Designing a nanobody against a secretion system sorting domain

An isoleucine in a target loop, surrounded by several binder side chains, is the landmark of this site. The target is a secretion system C-terminal sorting domain-containing protein from unclassified Ignavibacteriota, possibly just one domain of it. All structures and outcomes here are computed predictions, untested by experiment.

Target sequence: MVQNYPNPFNPSTIIKYQPPADGLVTLRIYDILGKEITTLVNGKQSSGVYEVVFDASQLASGIYVYRLDIISAADSKSVNYTSAKKMLLVK

Starting nanobody: QVQLVESGGGLVQAGDSLRLSCAASGRISNLKAMGWFRQAPGKERERVASILLFFDFADYADSVKGRFTISRDNAKRTLYLQMNTLKPEDTAVYYCAARDWENQEYWGQGTQVTVSS

Computed backbone of the complex, before any changes:
């Protein structure tokens, strides 16, 4: 998963990610207290390159964390993948 | 089903150091965040420091940056707050808090820290 761009951002940024295999993908945004802010992706995706826009127009300046979780549906295997990065909102 | 018990508070002089401990028990494997909060008399409770457990990221209030350090010992199931260069303004009841993946919040009973000039 790639660092968001722009970073710092105001009020929108792009998150790029690349599931290594087909699976159930969640991309969630948290504050520094672990409170879930929003879910940007929650569904089945094939392997490949994806982009999603995060619009933080309703949020206060500060640090947020985005976390990607993938539960692979590959044959005879189940592969869990987790990645997280921080981003800085400066209004 | 998480219990948090703070310890290490007390009366100290300005410039002293103090370390707070928060012992966690129960279903602690389901926690995603922990932190320290404080409340002085007549003031709102404020965040002092927090840590995201899934990301190993610590964040601090501006008023304590460079003086306080949050840390964790997973083997001892304990969260720490090292407080250096204490000031009278740091006087408060300090609370340990946690949040699990079901967004349930857990709070300790608090420990008093008093910093005399």

Numbering runs sequentially along each chain, without an antibody scheme. The landmark, target Ile32, lies in a loop running from Asp31 to Glu36, beside strands carrying Tyr30, Ile63, Val65, Arg67, Ala84, Lys85 and Lys86. Each step makes one mutation in the binder and is compared with the template, the best design so far.

What's the likely effect of p.Leu52Phe in CDR2? Result: Likely a loss in binding. Leucine packs against target Ile32 and Val65, whereas the phenylalanine variant has no reliable pose. A rigid ring may fit poorly between these branched side chains.

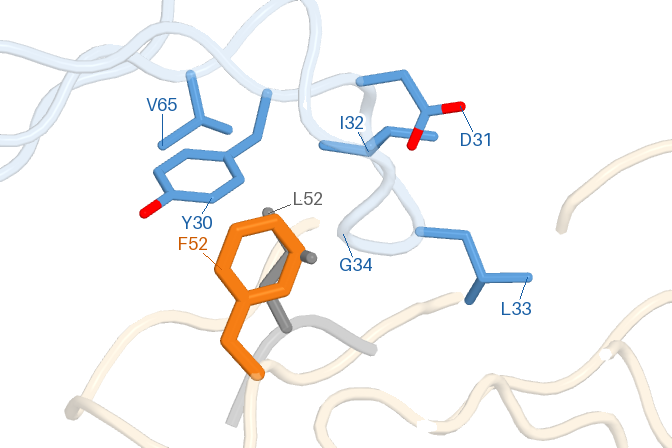
p.Leu52Phe near target Ile32 and Val65, with the old side chain gray, the new one orange and target residues blue. Only one of the repeated predictions is pictured each time, with dashes for its possible hydrogen bonds; the text counts only contacts that most of the models share.

What happens to binding when CDR3 carries p.Arg99Tyr? Result: Predicted binding deteriorates sharply. Arginine hydrogen-bonds to the backbone of target Leu33 and lies against Gly34 and Lys35. The tyrosine variant cannot be placed confidently, perhaps because the ring lacks arginine's flexible reach and guanidinium tip.

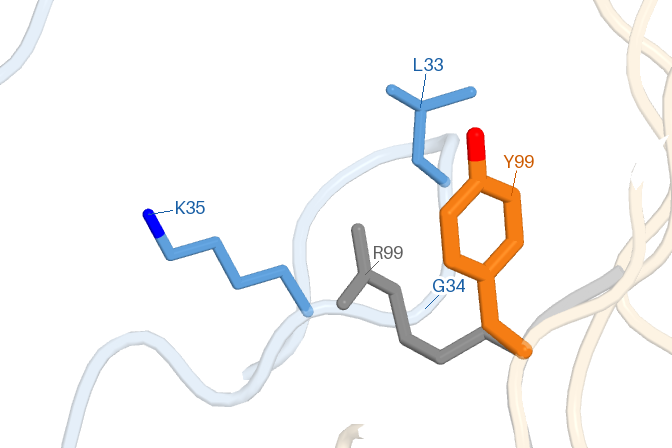
p.Arg99Tyr with target Leu33, Gly34 and Lys35.

How does p.Phe55Val in CDR2 alter recognition of the target? Result: Predicted recognition is about unchanged. Phenylalanine touches target Val65, Ala84, Lys85 and Lys86, while valine keeps only Val65 and Ala84. The ring seems dispensable, but the template stays as it is.

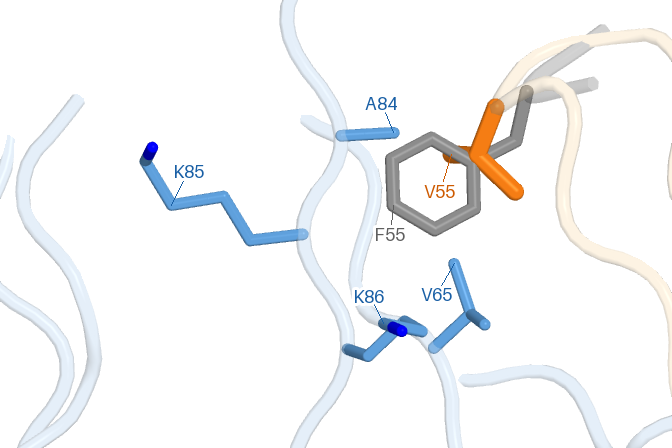
p.Phe55Val with target Val65, Ala84, Lys85 and Lys86.

What's the likely effect of p.Phe54Trp in CDR2? Result: Likely no real change in binding. Tryptophan keeps phenylalanine's contacts with target Tyr30, Val65 and Arg67 and adds Ala84, while binder Leu52 loses target Ile32. There appears to be room for a larger aromatic, without net benefit, and Phe54 stays.

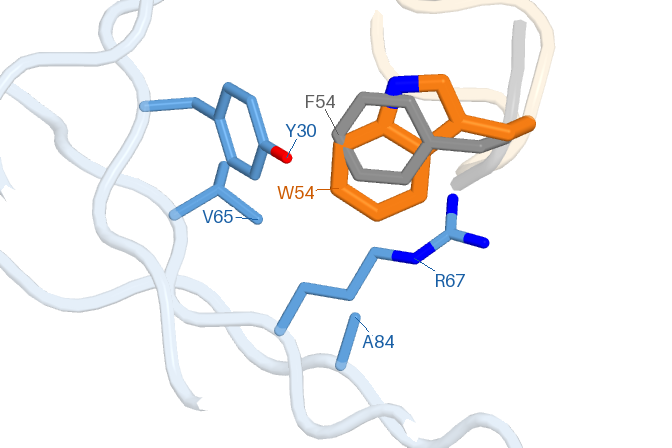
p.Phe54Trp with target Tyr30, Val65, Arg67 and Ala84.

What happens to binding when CDR3 carries p.Asn103Asp? Result: Binding probably improves. Asparagine only grazes target Gly34 and Glu36. Aspartate sits close to the like charge of Glu36, normally unfavorable, and binder Leu52 loses target Ile32. These contacts do not explain the gain. The mutation joins the template.

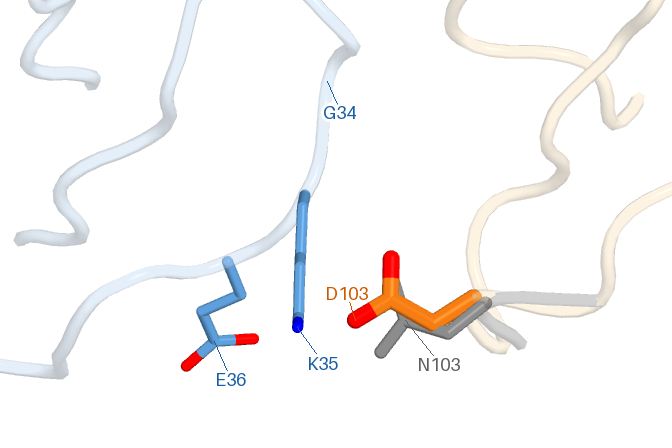
p.Asn103Asp with target Gly34, Lys35 and Glu36.

How does p.Phe54Leu in CDR2 alter recognition? Result: Predicted recognition worsens greatly. The ring rests on target Tyr30, Val65 and Arg67, and with leucine no dependable pose emerges. Since tryptophan is tolerated, this patch may need a broad, flat face.

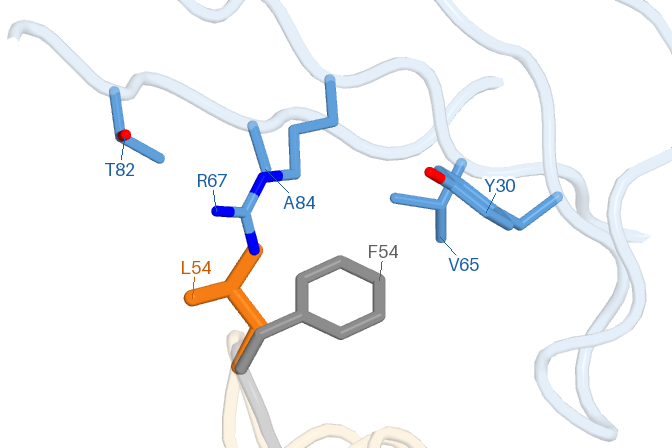
p.Phe54Leu laid onto the earlier design's pose, with target Tyr30, Val65, Arg67, Thr82 and Ala84.

What's the likely effect of p.Phe57Leu in CDR2? Result: Likely a large loss in binding. Phenylalanine packs against target Ile63 and Lys86, whereas leucine merely brushes these and Val65. Binder Leu52 regains target Ile32, but binder Phe37 loses target Leu33. Leucine is probably too small to cover this surface.

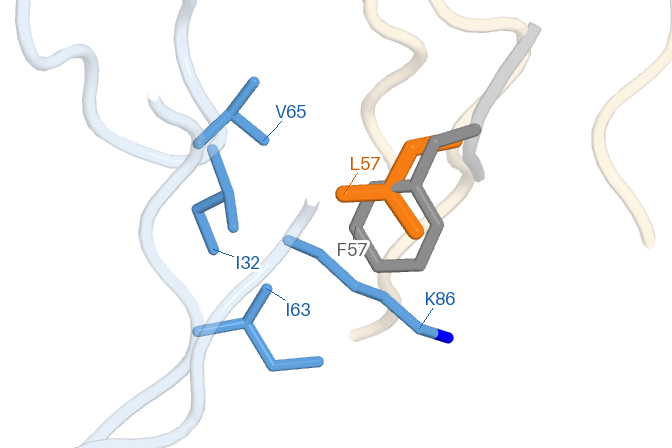
p.Phe57Leu with target Ile32, Ile63, Val65 and Lys86.

What happens to binding when CDR3 carries p.Trp101Leu? Result: Binding probably deteriorates severely. Tryptophan lies against target Tyr30 and Arg67, and the leucine variant's placement is uncertain. An indole can offer aromatic and cation-pi interactions to such neighbors, which leucine cannot.

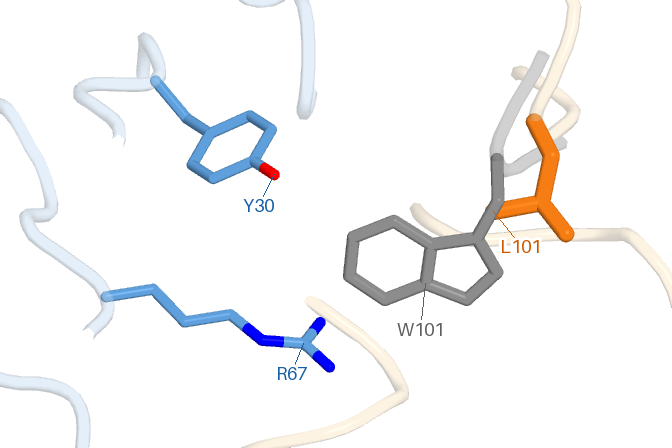
p.Trp101Leu with target Tyr30 and Arg67.

How does p.Lys32Arg in CDR1 alter recognition? Result: Predicted recognition is far worse. Binder Lys32 nestles against target Gly34 and hydrogen-bonds to its backbone. Arginine keeps the charge yet yields no trustworthy pose, suggesting that its wider tip does not fit.

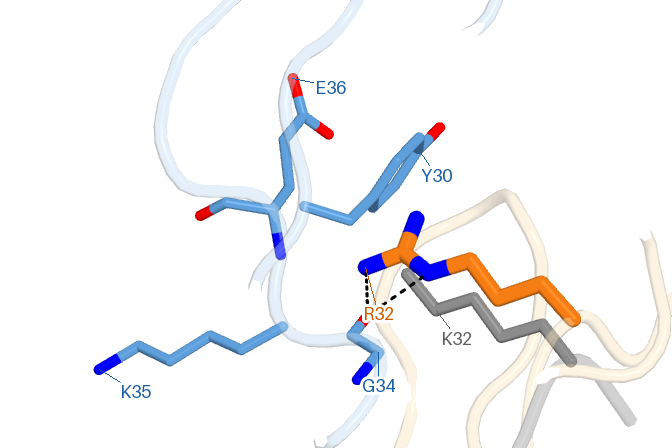
p.Lys32Arg with target Tyr30, Gly34, Lys35 and Glu36.

What's the likely effect of p.Phe55Ile in CDR2? Result: Likely a gain in binding. In the current template, phenylalanine touches target Val65, Ala84 and Lys85. Isoleucine keeps Ala84 and Lys85, and binder Leu52 recovers target Ile32. Slightly longer than the valine that made little difference, it may fit this spot while letting its neighbors settle. The template now carries both Ile55 and Asp103.

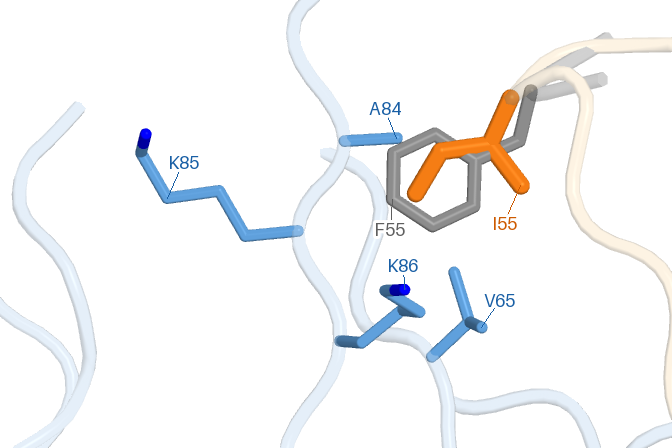
p.Phe55Ile with target Val65, Ala84, Lys85 and Lys86.

What happens to binding when CDR3 carries p.Arg99Glu? Result: Predicted binding falls steeply. Arginine's hold on target Leu33, Gly34 and Lys35 gives way to an unresolved pose. Although glutamate might seem a partner for Lys35, it is shorter and cannot donate a hydrogen bond to a backbone carbonyl, which may matter more.

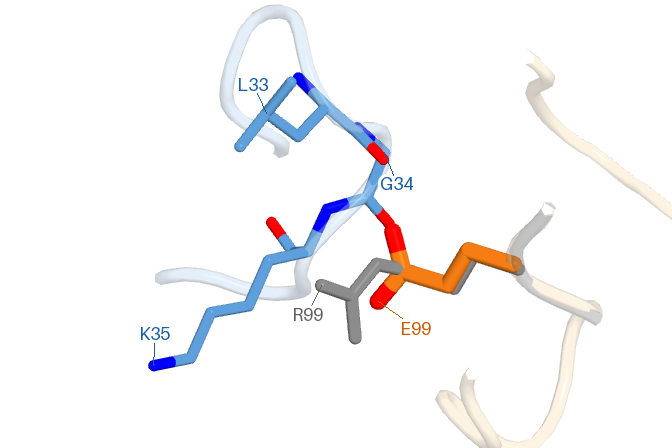
p.Arg99Glu laid onto the earlier design's pose, with target Leu33, Gly34 and Lys35.

How does p.Phe54Tyr in CDR2 alter recognition? Result: Predicted recognition worsens markedly. Phenylalanine now contacts target Tyr30, Val65, Arg67 and Ala84, while the tyrosine variant has no convincing pose. Bulk alone is an unlikely cause, given tryptophan. The hydroxyl may point where it finds neither room nor a partner.

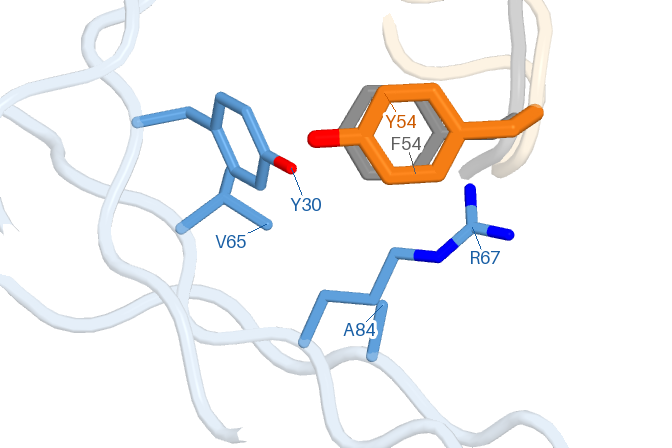
p.Phe54Tyr with target Tyr30, Val65, Arg67 and Ala84.

What's the likely effect of p.Ser50Leu in CDR2? Result: Likely a loss in binding. Serine hydrogen-bonds to the backbone of target Ile32, and leucine trades this for packing against Ile32 and Leu33. Binder Ile55 gains target Val65 and binder Phe57 gains target Ile32. However, binder Phe37 and Arg47 lose target Leu33, and binder Leu52 loses target Ile32. The added bulk seems to displace existing packing.

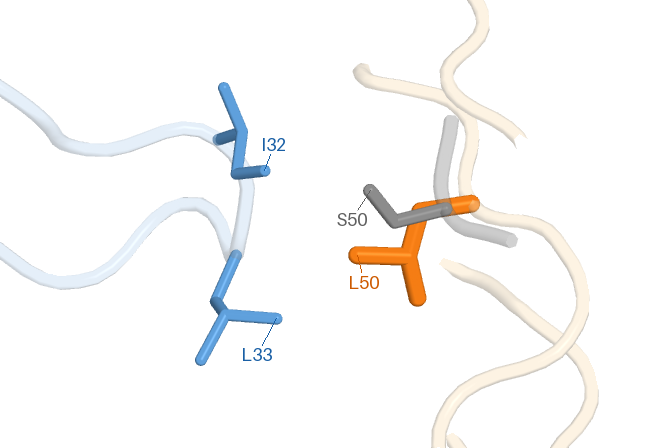
p.Ser50Leu with target Ile32 and Leu33.

What happens to binding when CDR3 carries p.Arg99Lys? Result: Binding probably deteriorates a great deal. Lysine lacks arginine's bond to the target Leu33 backbone and only skims Leu33 and Lys35. Binder Phe57 gains target Ile32, but binder Arg47 and Ser50 lose their hold on it, and binder Phe37 leaves target Leu33. Positive charge alone appears insufficient.

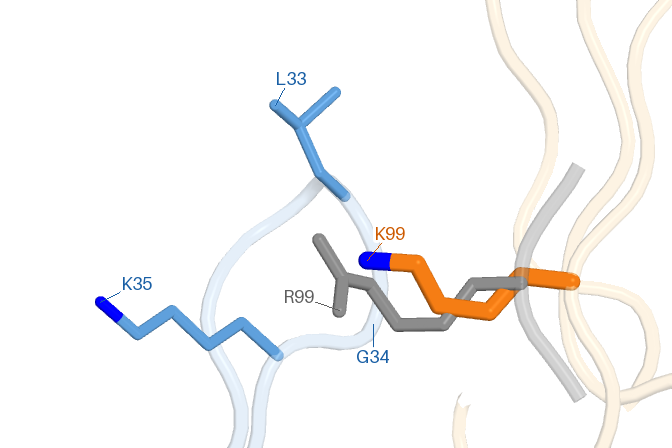
p.Arg99Lys with target Leu33, Gly34 and Lys35.

How does p.Leu52Asn in CDR2 alter recognition? Result: Predicted recognition is much poorer. Leucine bridges target Ile32 and Val65, and the asparagine variant cannot be positioned with confidence. Though similar in size, a polar amide is probably costly to bury between hydrocarbon side chains.

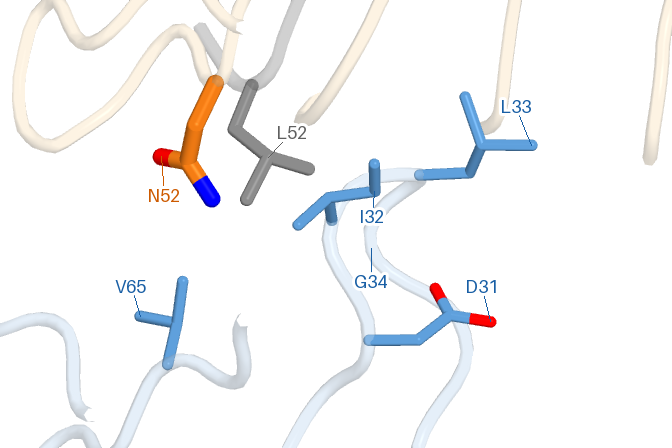
p.Leu52Asn with target Asp31, Ile32, Leu33, Gly34 and Val65.

What's the likely effect of p.Leu52Ala in CDR2? Result: Likely a heavy loss in binding. Again no reliable pose remains. Alanine is nonpolar, but presumably too short to fill the space leucine occupies against target Ile32 and Val65.

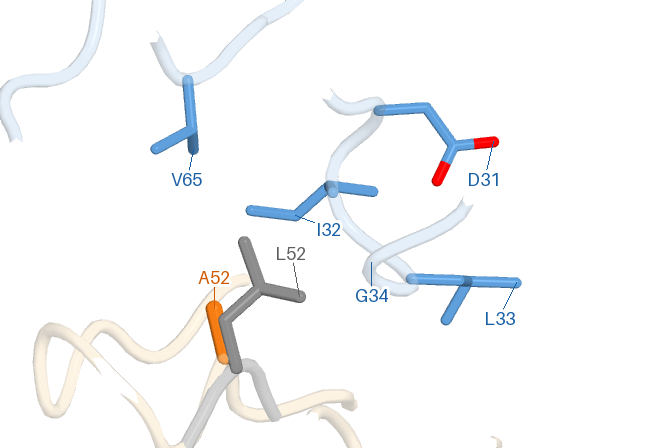
p.Leu52Ala with target Asp31, Ile32, Leu33, Gly34 and Val65.

What happens to binding when CDR2 carries p.Leu52Met? Result: Binding probably deteriorates. Methionine keeps target Val65 but exchanges Ile32 for Gly34, while binder Phe57 picks up target Ile32. Like phenylalanine, it costs less than asparagine or alanine, suggesting that hydrophobic bulk helps and leucine's shape helps further.

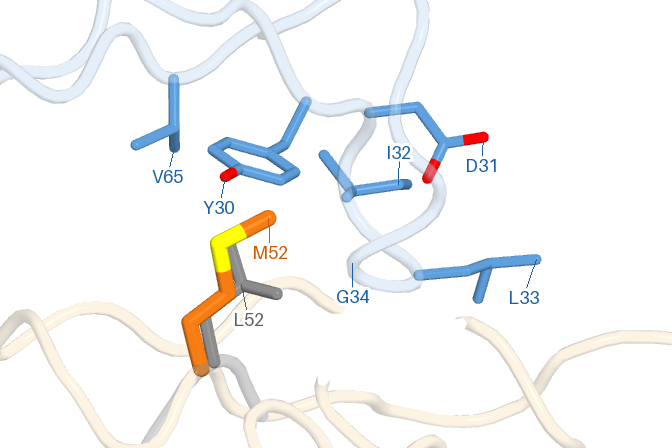
p.Leu52Met with target Tyr30, Asp31, Ile32, Leu33, Gly34 and Val65.

The best design is p.Phe55Ile/p.Asn103Asp, predicted to bind far better than the start, with moderate confidence in its interface. In this model, binder Asp103 hydrogen-bonds to the backbone of target Glu36, which may offset their like charges.

Final nanobody: QVQLVESGGGLVQAGDSLRLSCAASGRISNLKAMGWFRQAPGKERERVASILLFIDFADYADSVKGRFTISRDNAKRTLYLQMNTLKPEDTAVYYCAARDWEDQEYWGQGTQVTVSS

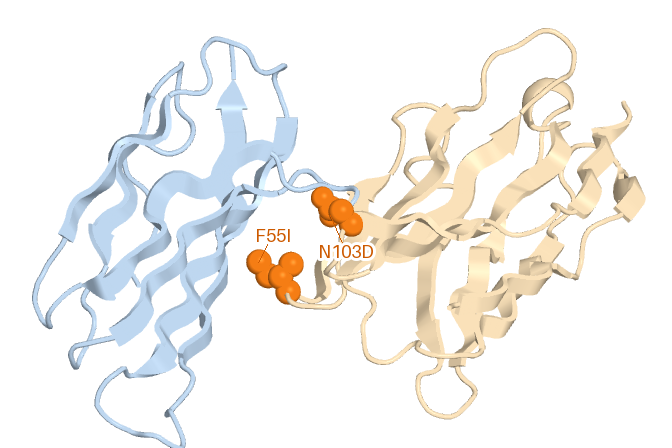
The final complex, with the target pale blue, the binder pale orange and side chains that differ from the start as orange spheres.

The predictions favor a binder that grips the target loop's backbone with closely matched side chains: Ser50 to target Ile32, Arg99 to target Leu33, Lys32 to target Gly34, and Asp103 to target Glu36. Around target Ile32 and Val65 they favor leucine at binder position 52. Binder Phe37, Arg47 and Asp59 also pack against the loop, though their importance is untested.

On the strands, the predictions favor aromatic faces: phenylalanine or tryptophan at binder position 54 and Trp101 against target Tyr30 and Arg67, and Phe57 against target Ile63 and Lys86. Binder position 55, by target Ala84 and Lys85, does best with isoleucine. They argue against replacing the aromatics at 54, 57 or 101 with leucine, adding a hydroxyl at 54, putting leucine at 50, making 52 small, polar or differently shaped, and treating lysine and arginine as interchangeable at 32 or 99.